# Substitutions in a helical minibinder against a beta-lactamase hydrolase-like protein

The starting design is an 86-residue helical minibinder that lays its second helix and a later loop against the target, the phosphatase-like domain-containing beta-lactamase hydrolase-like protein from Alphaproteobacteria. All structures and outcomes here are computed, so the verdicts reflect predicted interfaces and no measured affinity.

Target sequence: MDIRRISEDYAVSPQIAVEDVAAIKAAGFRSVVCNRPDGEDAGQPPVAAIAEAAKAAGLDFRHVPVVSGAMTMDDVTAMAAALKDLPGPVFAYCRSGTRSANLYGFIKERGL

Starting binder sequence: SLREEIEEMEREFPGDARLILRMLRRRLEELRRRGVGNRELIRRGRRLFRQMVRNYGNDDEAFERVMRRAERRFERAIRMMERMDR

Computed backbone of the complex, before any changes:
Amino acid sequence: MDIRRISEDYAVSPQIAVEDVAAIKAAGFRSVVCNRPDGEDAGQPPVAAIAEAAKAAGLDFRHVPVVSGAMTMDDVTAMAAALKDLPGPVFAYCRSGTRSANLYGFIKERGL
Amino acid sequence: SLREEIEEMEREFPGDARLILRMLRRRLEELRRRGVGNRELIRRGRRLFRQMVRNYGNDDEAFERVMRRAERRFERAIRMMERMDR
Repeated sequence: MDIRRISEDYAVSPQIAVEDVAAIKAAGFRSVVCNRPDGEDAGQPPVAAIAEAAKAAGLDFRHVPVVSGAMTMDDVTAMAAALKDLPGPVFAYCRSGTRSANLYGFIKERGL
Repeated sequence: SLREEIEEMEREFPGDARLILRMLRRRLEELRRRGVGNRELIRRGRRLFRQMVRNYGNDDEAFERVMRRAERRFERAIRMMERMDR
């Protein structure tokens, strides 16, 4: 599991497996956000499976999908709202972690 | 002006590229409001855009082609403004 910490409250990662959720909880995260639409790659874990595992581990979960290369200001706004609602520290993932990191960068640049 | 060129590019380029250009325009507008002169704005704009493209890059090949086109378009605008500012 390749965790990249952006701030005290926010870290990003490539795609995770259901089995990774226990380690995310153990690392002290309180919430998980998926920024990846279902069905991008063959063998991609369904977001519902990750959400179920997160809930079972006592983590809050949010799906804020962003289409690769097609990020919009609505996506940034939706992610900002999610981060406002969710207990930190937040663990966000997509395919490579890049969308999750970029969302955070745009949120901070906008002062959201 | 550089602002006008960036606004035009915002309409021409979609997705992540548009967000990057909007962020650049807002940064440059803030610097101008703080009294930064036109020659220095051009210099910082070039540096900021290159940095933003590196920071907000995507490993999607189609996206990278769009970003390279945006970089070339931006550099042309910058060079034209540098000639006009002497």

From the binder's second helix, L19, I20 and M23 gather around target F106, with L19 also reaching M71, T72 and M73, and M23 reaching E109. Binder D16 rests on target G69 and hydrogen-bonds to the backbone of A70 and M71. Binder R27 forms a salt bridge with target E109, while R26 lies near target R110. From the binder's loop, Y56 lies across target N102, G105 and F106.

Each design makes one substitution in the incumbent, the best design so far, and is compared with it.

## D59E

Binder D59 sits in the loop and only grazes target S96. With glutamate there, the design is a much poorer predicted binder, and it has no reliable docked pose. The contacts do not explain why one extra methylene costs so much, and the starting design stays.

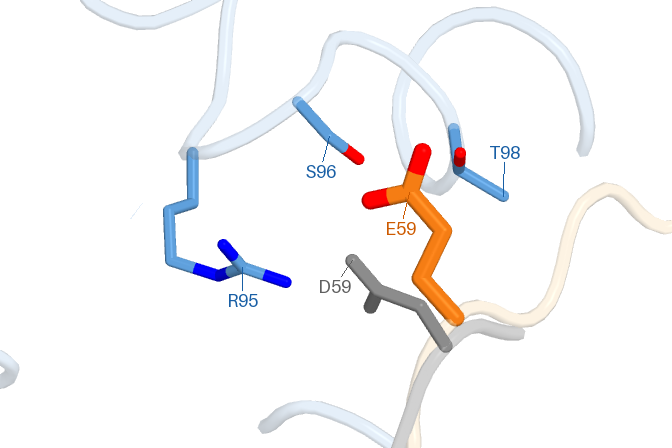
D59E overlaid on the earlier pose near target R95, S96 and T98, with the old side chain gray, the new one orange and target residues blue. Only one of the repeated predictions is pictured each time, with dashes for its possible hydrogen bonds; the text counts only contacts that most of the models share.

## F63Q

Binder F63, in the fourth helix, makes only slight contact with target G69. Glutamine gives a much better predicted binder, which becomes the incumbent.

Q63 itself merely brushes target N102, but other contacts rearrange. Binder D16 leaves G69, A70 and M71 to hydrogen-bond with N102 and pack against F106, and Y56 adds a hydrogen bond to the F106 backbone. The benefit is probably indirect: removing the ring may let the binder settle differently against the target.

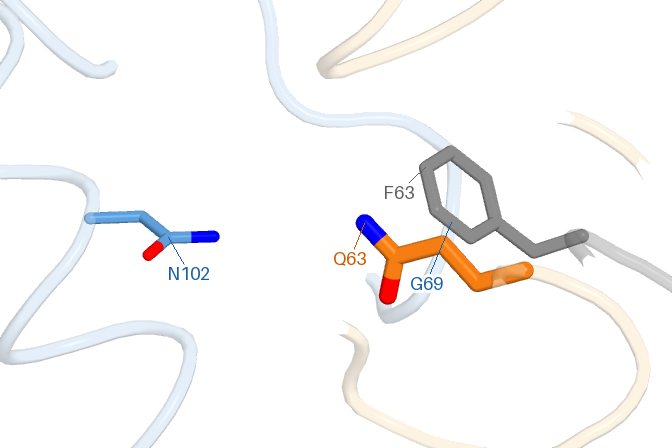
F63Q with target G69 and N102.

## Y56R

Binder Y56 covers target N102, G105 and F106 and hydrogen-bonds to the backbone of the latter two. Arginine makes this a far poorer predicted binder. R56 only skims N102 and F106, and new contacts elsewhere, including a hydrogen bond from binder Q63 to target S68, do not compensate. A flexible, charged chain is probably a poor replacement for a flat ring on this surface.

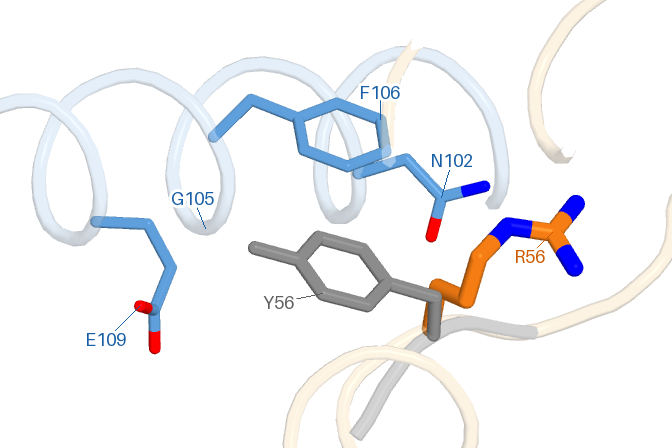
Y56R with target N102, G105, F106 and E109.

## Y56I

Isoleucine now replaces the same tyrosine on target N102, G105 and F106. The result is a poorer predicted binder, though the loss is smaller than with arginine. I56 still packs against N102 and F106, but loses G105 and the backbone hydrogen bonds. Hydrophobic bulk seems to do part of the job, with the rest needing tyrosine's reach and hydroxyl.

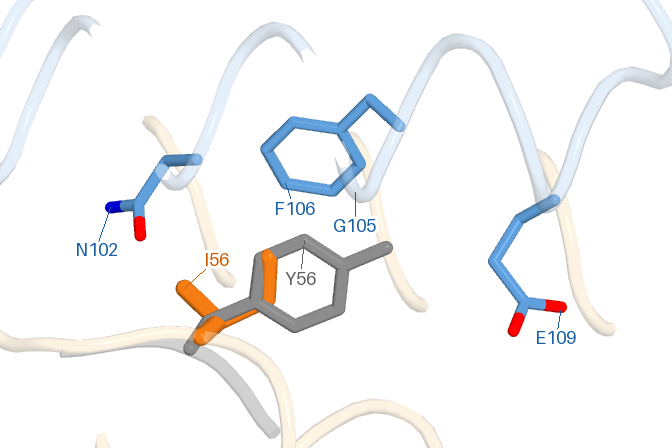
Y56I with target N102, G105, F106 and E109.

## Q63W

The incumbent's Q63 lightly touches target N102. Tryptophan yields a much poorer predicted binder. W63 packs against target G69, and binder D16 returns to its starting contacts, giving up N102 and F106. Binder D59 also loses a hydrogen bond to target S68. Both aromatic residues at 63 thus go with the same D16 arrangement, suggesting that a ring here holds the binder in a less favorable position.

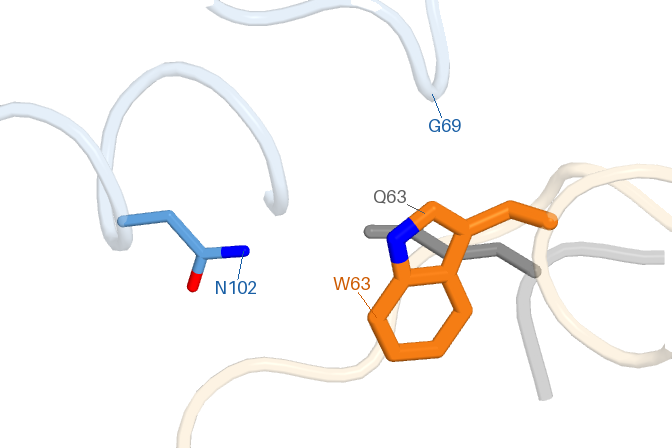
Q63W with target G69 and N102.

## D16N

In the incumbent, binder D16 hydrogen-bonds to target N102 and packs against F106. Despite its similar shape, asparagine produces a far poorer predicted binder. N16 keeps the F106 contact but not the hydrogen bond, and binder Y56 and G57 lose contacts with N102 as well. The carboxylate, a stronger acceptor than an amide, may organize this whole part of the interface.

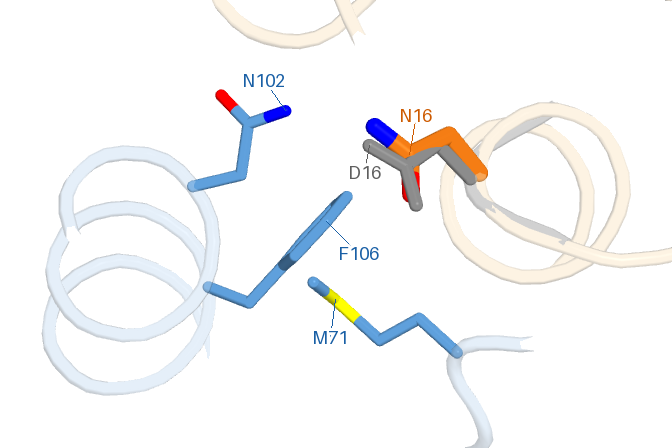
D16N with target M71, N102 and F106.

## D16S

Serine is next in place of the aspartate that meets target N102 and F106. This too is a much poorer predicted binder, with no dependable pose. Serine is shorter and uncharged, and plausibly cannot reproduce the link to N102.

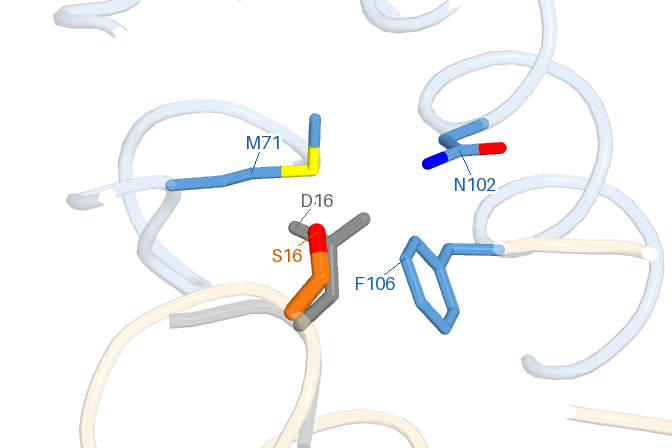
D16S with target M71, N102 and F106.

## D59W

With Q63 present, binder D59 is well engaged. It forms salt bridges with target R95 and R99, hydrogen-bonds to S68 and S96, packs against T98, and bonds to R95 through its own backbone. The tryptophan design is a far poorer predicted binder and finds no convincing placement. A large neutral ring presumably suits neither the space nor the positive charge of this site.

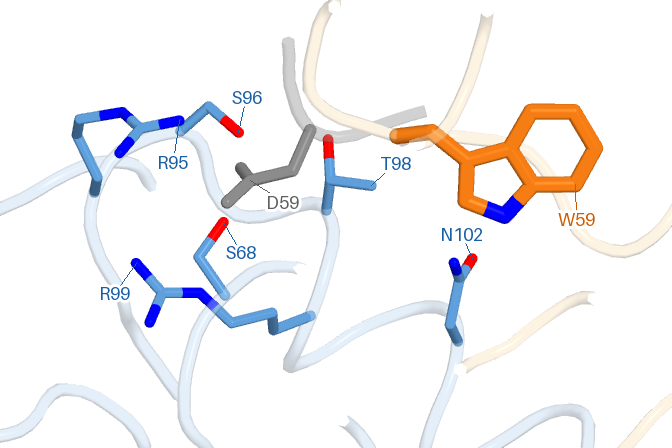
D59W overlaid on the earlier pose, with target S68, R95, S96, T98, R99 and N102.

## D16F

Phenylalanine replaces binder D16, beside target N102 and F106. The design is a much poorer predicted binder, and its pose is uncertain. A ring could in principle pack with F106, but it cannot accept N102's hydrogen bond. Taken together, the replacements at 16 point to a need for the carboxylate.

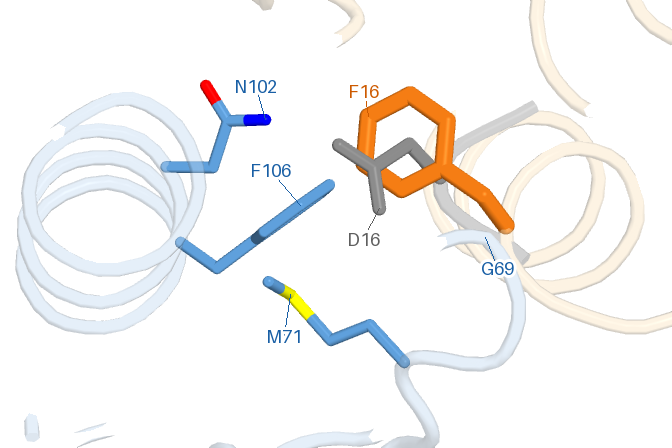
D16F with target G69, M71, N102 and F106.

## Y56D

Aspartate takes the place of the binder tyrosine spanning target N102, G105 and F106. A far poorer predicted binder results, without a trustworthy pose. The short acid probably loses the ring's packing while bringing charge to a surface where neutral side chains have fared better.

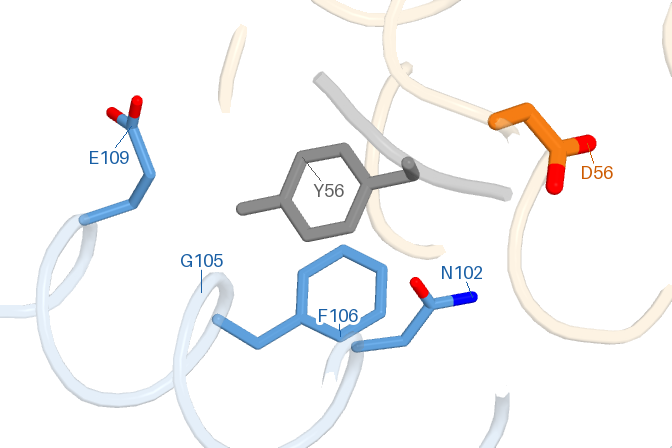
Y56D overlaid on the earlier pose, with target N102, G105, F106 and E109.

## D59E with Q63 present

This substitution returns in a different background, where binder D59 pairs with target R95 and R99 and contacts S68, S96 and T98. This time the design is a better predicted binder, and F63Q/D59E becomes the incumbent.

E59 keeps the salt bridges, the S68 hydrogen bond and the T98 contact. It gives up S96 and the backbone bond to R95, but adds packing against R99, while binder Q63 gains a hydrogen bond to S68. The longer acid seems useful only once the loop is seated by the arginines. A substitution rejected in one background can therefore help in another.

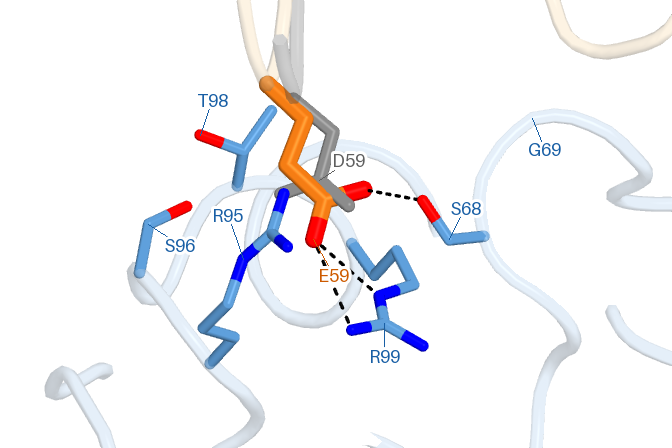
D59E with target S68, G69, R95, S96, T98 and R99.

## G57Q

Binder G57, in the loop, hydrogen-bonds to target N102 through its backbone. With glutamine, the design is a poorer predicted binder. Q57 retains that bond and adds one to target R4, but neighboring Y56 loses G105, and D16 loses F106. Glycine may permit a loop conformation that places the tyrosine well, which would outweigh the new bond.

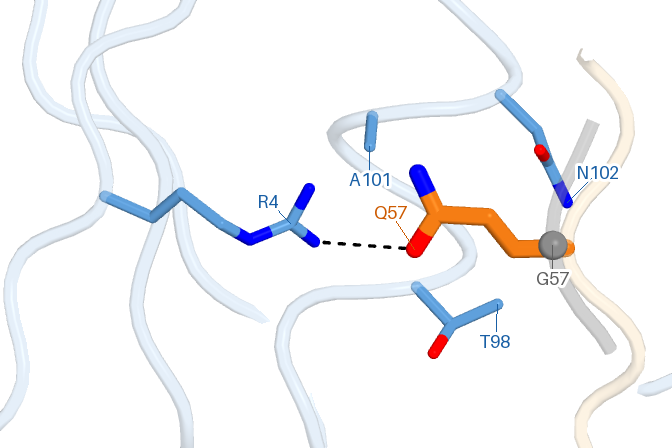
G57Q with target R4, T98, A101 and N102.

## R26V

Binder R26, on the second helix, sits close to the like charge of target R110. Valine leaves the design an essentially equal predicted binder, so the incumbent stays. V26 has no persistent target contact. Any repulsion between the arginines is apparently minor, perhaps because both can move in solvent.

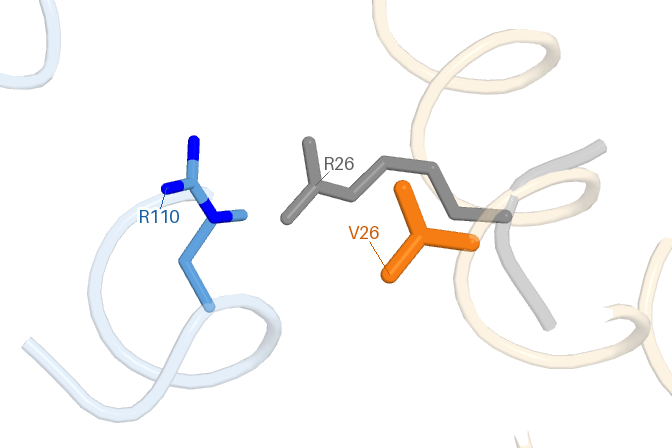
R26V with target R110.

## E59Q

Binder E59 pairs with target R95 and R99 and contacts S68 and T98. Glutamine makes a much poorer predicted binder. Q59 holds on to S68 and T98, but the salt bridges vanish, and binder D16 slips off N102 and F106. Since the two side chains are nearly the same shape, negative charge is very likely what matters here.

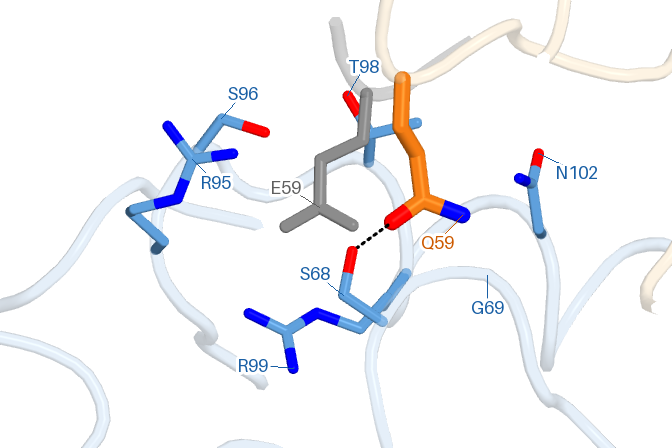
E59Q with target S68, G69, R95, S96, T98, R99 and N102.

## D60W

Binder D60, next along the loop, makes only glancing contact with target R95. The tryptophan design is a far poorer predicted binder, with no well-defined pose. So slight a contact does not account for this, although the ring may crowd the loop, or the lost charge may matter near the arginines.

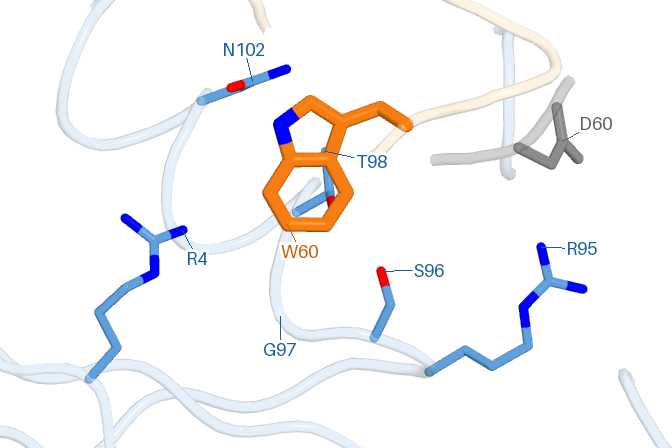
D60W overlaid on the earlier pose, with target R4, R95, S96, G97, T98 and N102.

## M23I

Binder M23 packs against target F106 and E109. Isoleucine gives a comparable predicted binder and is not carried forward. I23 keeps those contacts and also reaches target R110, suggesting that either hydrophobic shape serves here.

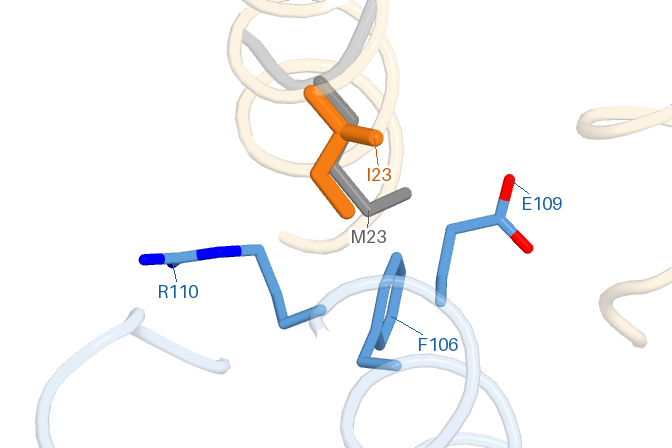
M23I with target F106, E109 and R110.

## L19K

Binder L19 nestles among target M71, T72, M73 and F106. With lysine, the design is a much poorer predicted binder and no longer docks reliably. The likely cost is burying a charge in a largely nonpolar patch.

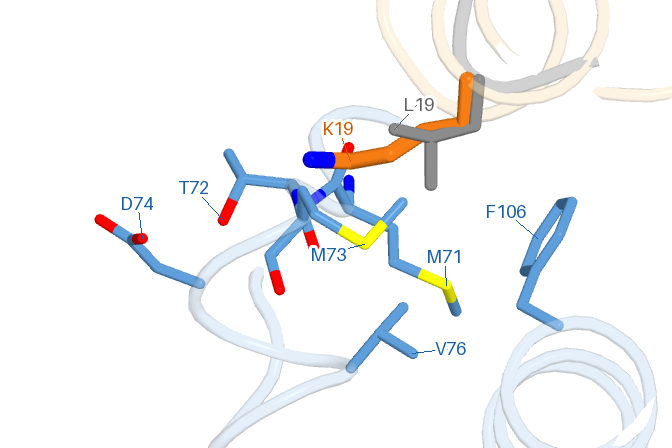
L19K overlaid on the earlier pose, with target M71, T72, M73, D74, V76 and F106.

## The resulting design and what the target wants

The best design is F63Q/D59E, a much better predicted binder than the start, with a confidently modelled interface.

Final binder sequence: SLREEIEEMEREFPGDARLILRMLRRRLEELRRRGVGNRELIRRGRRLFRQMVRNYGNEDEAQERVMRRAERRFERAIRMMERMDR

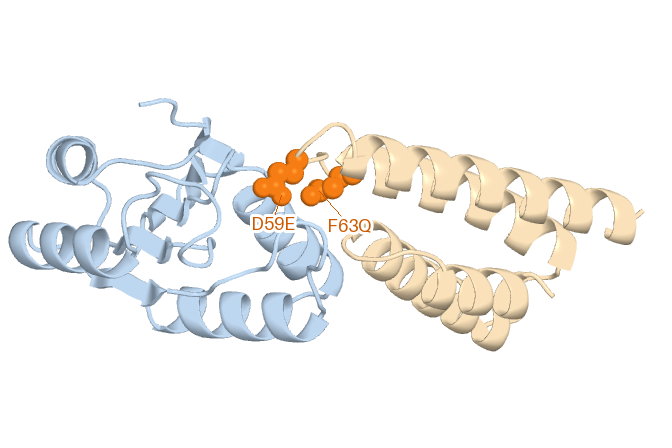
The final complex, with the target pale blue, the binder pale orange and the side chains that differ from the start shown as orange spheres.

The predictions favor nonpolar cover around target F106: leucine at binder position 19, methionine or isoleucine at 23, and tyrosine at 56, which also hydrogen-bonds to the target backbone. Binder I20 and the salt bridge from R27 to target E109 persist, but neither is tested. Position 26 accepts arginine or valine.

On the polar side, they favor aspartate at binder position 16 facing target N102, and an acid at 59 between target R95 and R99. Glutamate is the preferred acid provided 63 is glutamine. Glycine at 57 and aspartate at 60 are best retained, on the evidence of one replacement each.

The changes they disfavor are neutralizing 16 or 59, putting charge at 19 or 56, and placing bulky aromatic rings at 16, 59, 60 or 63.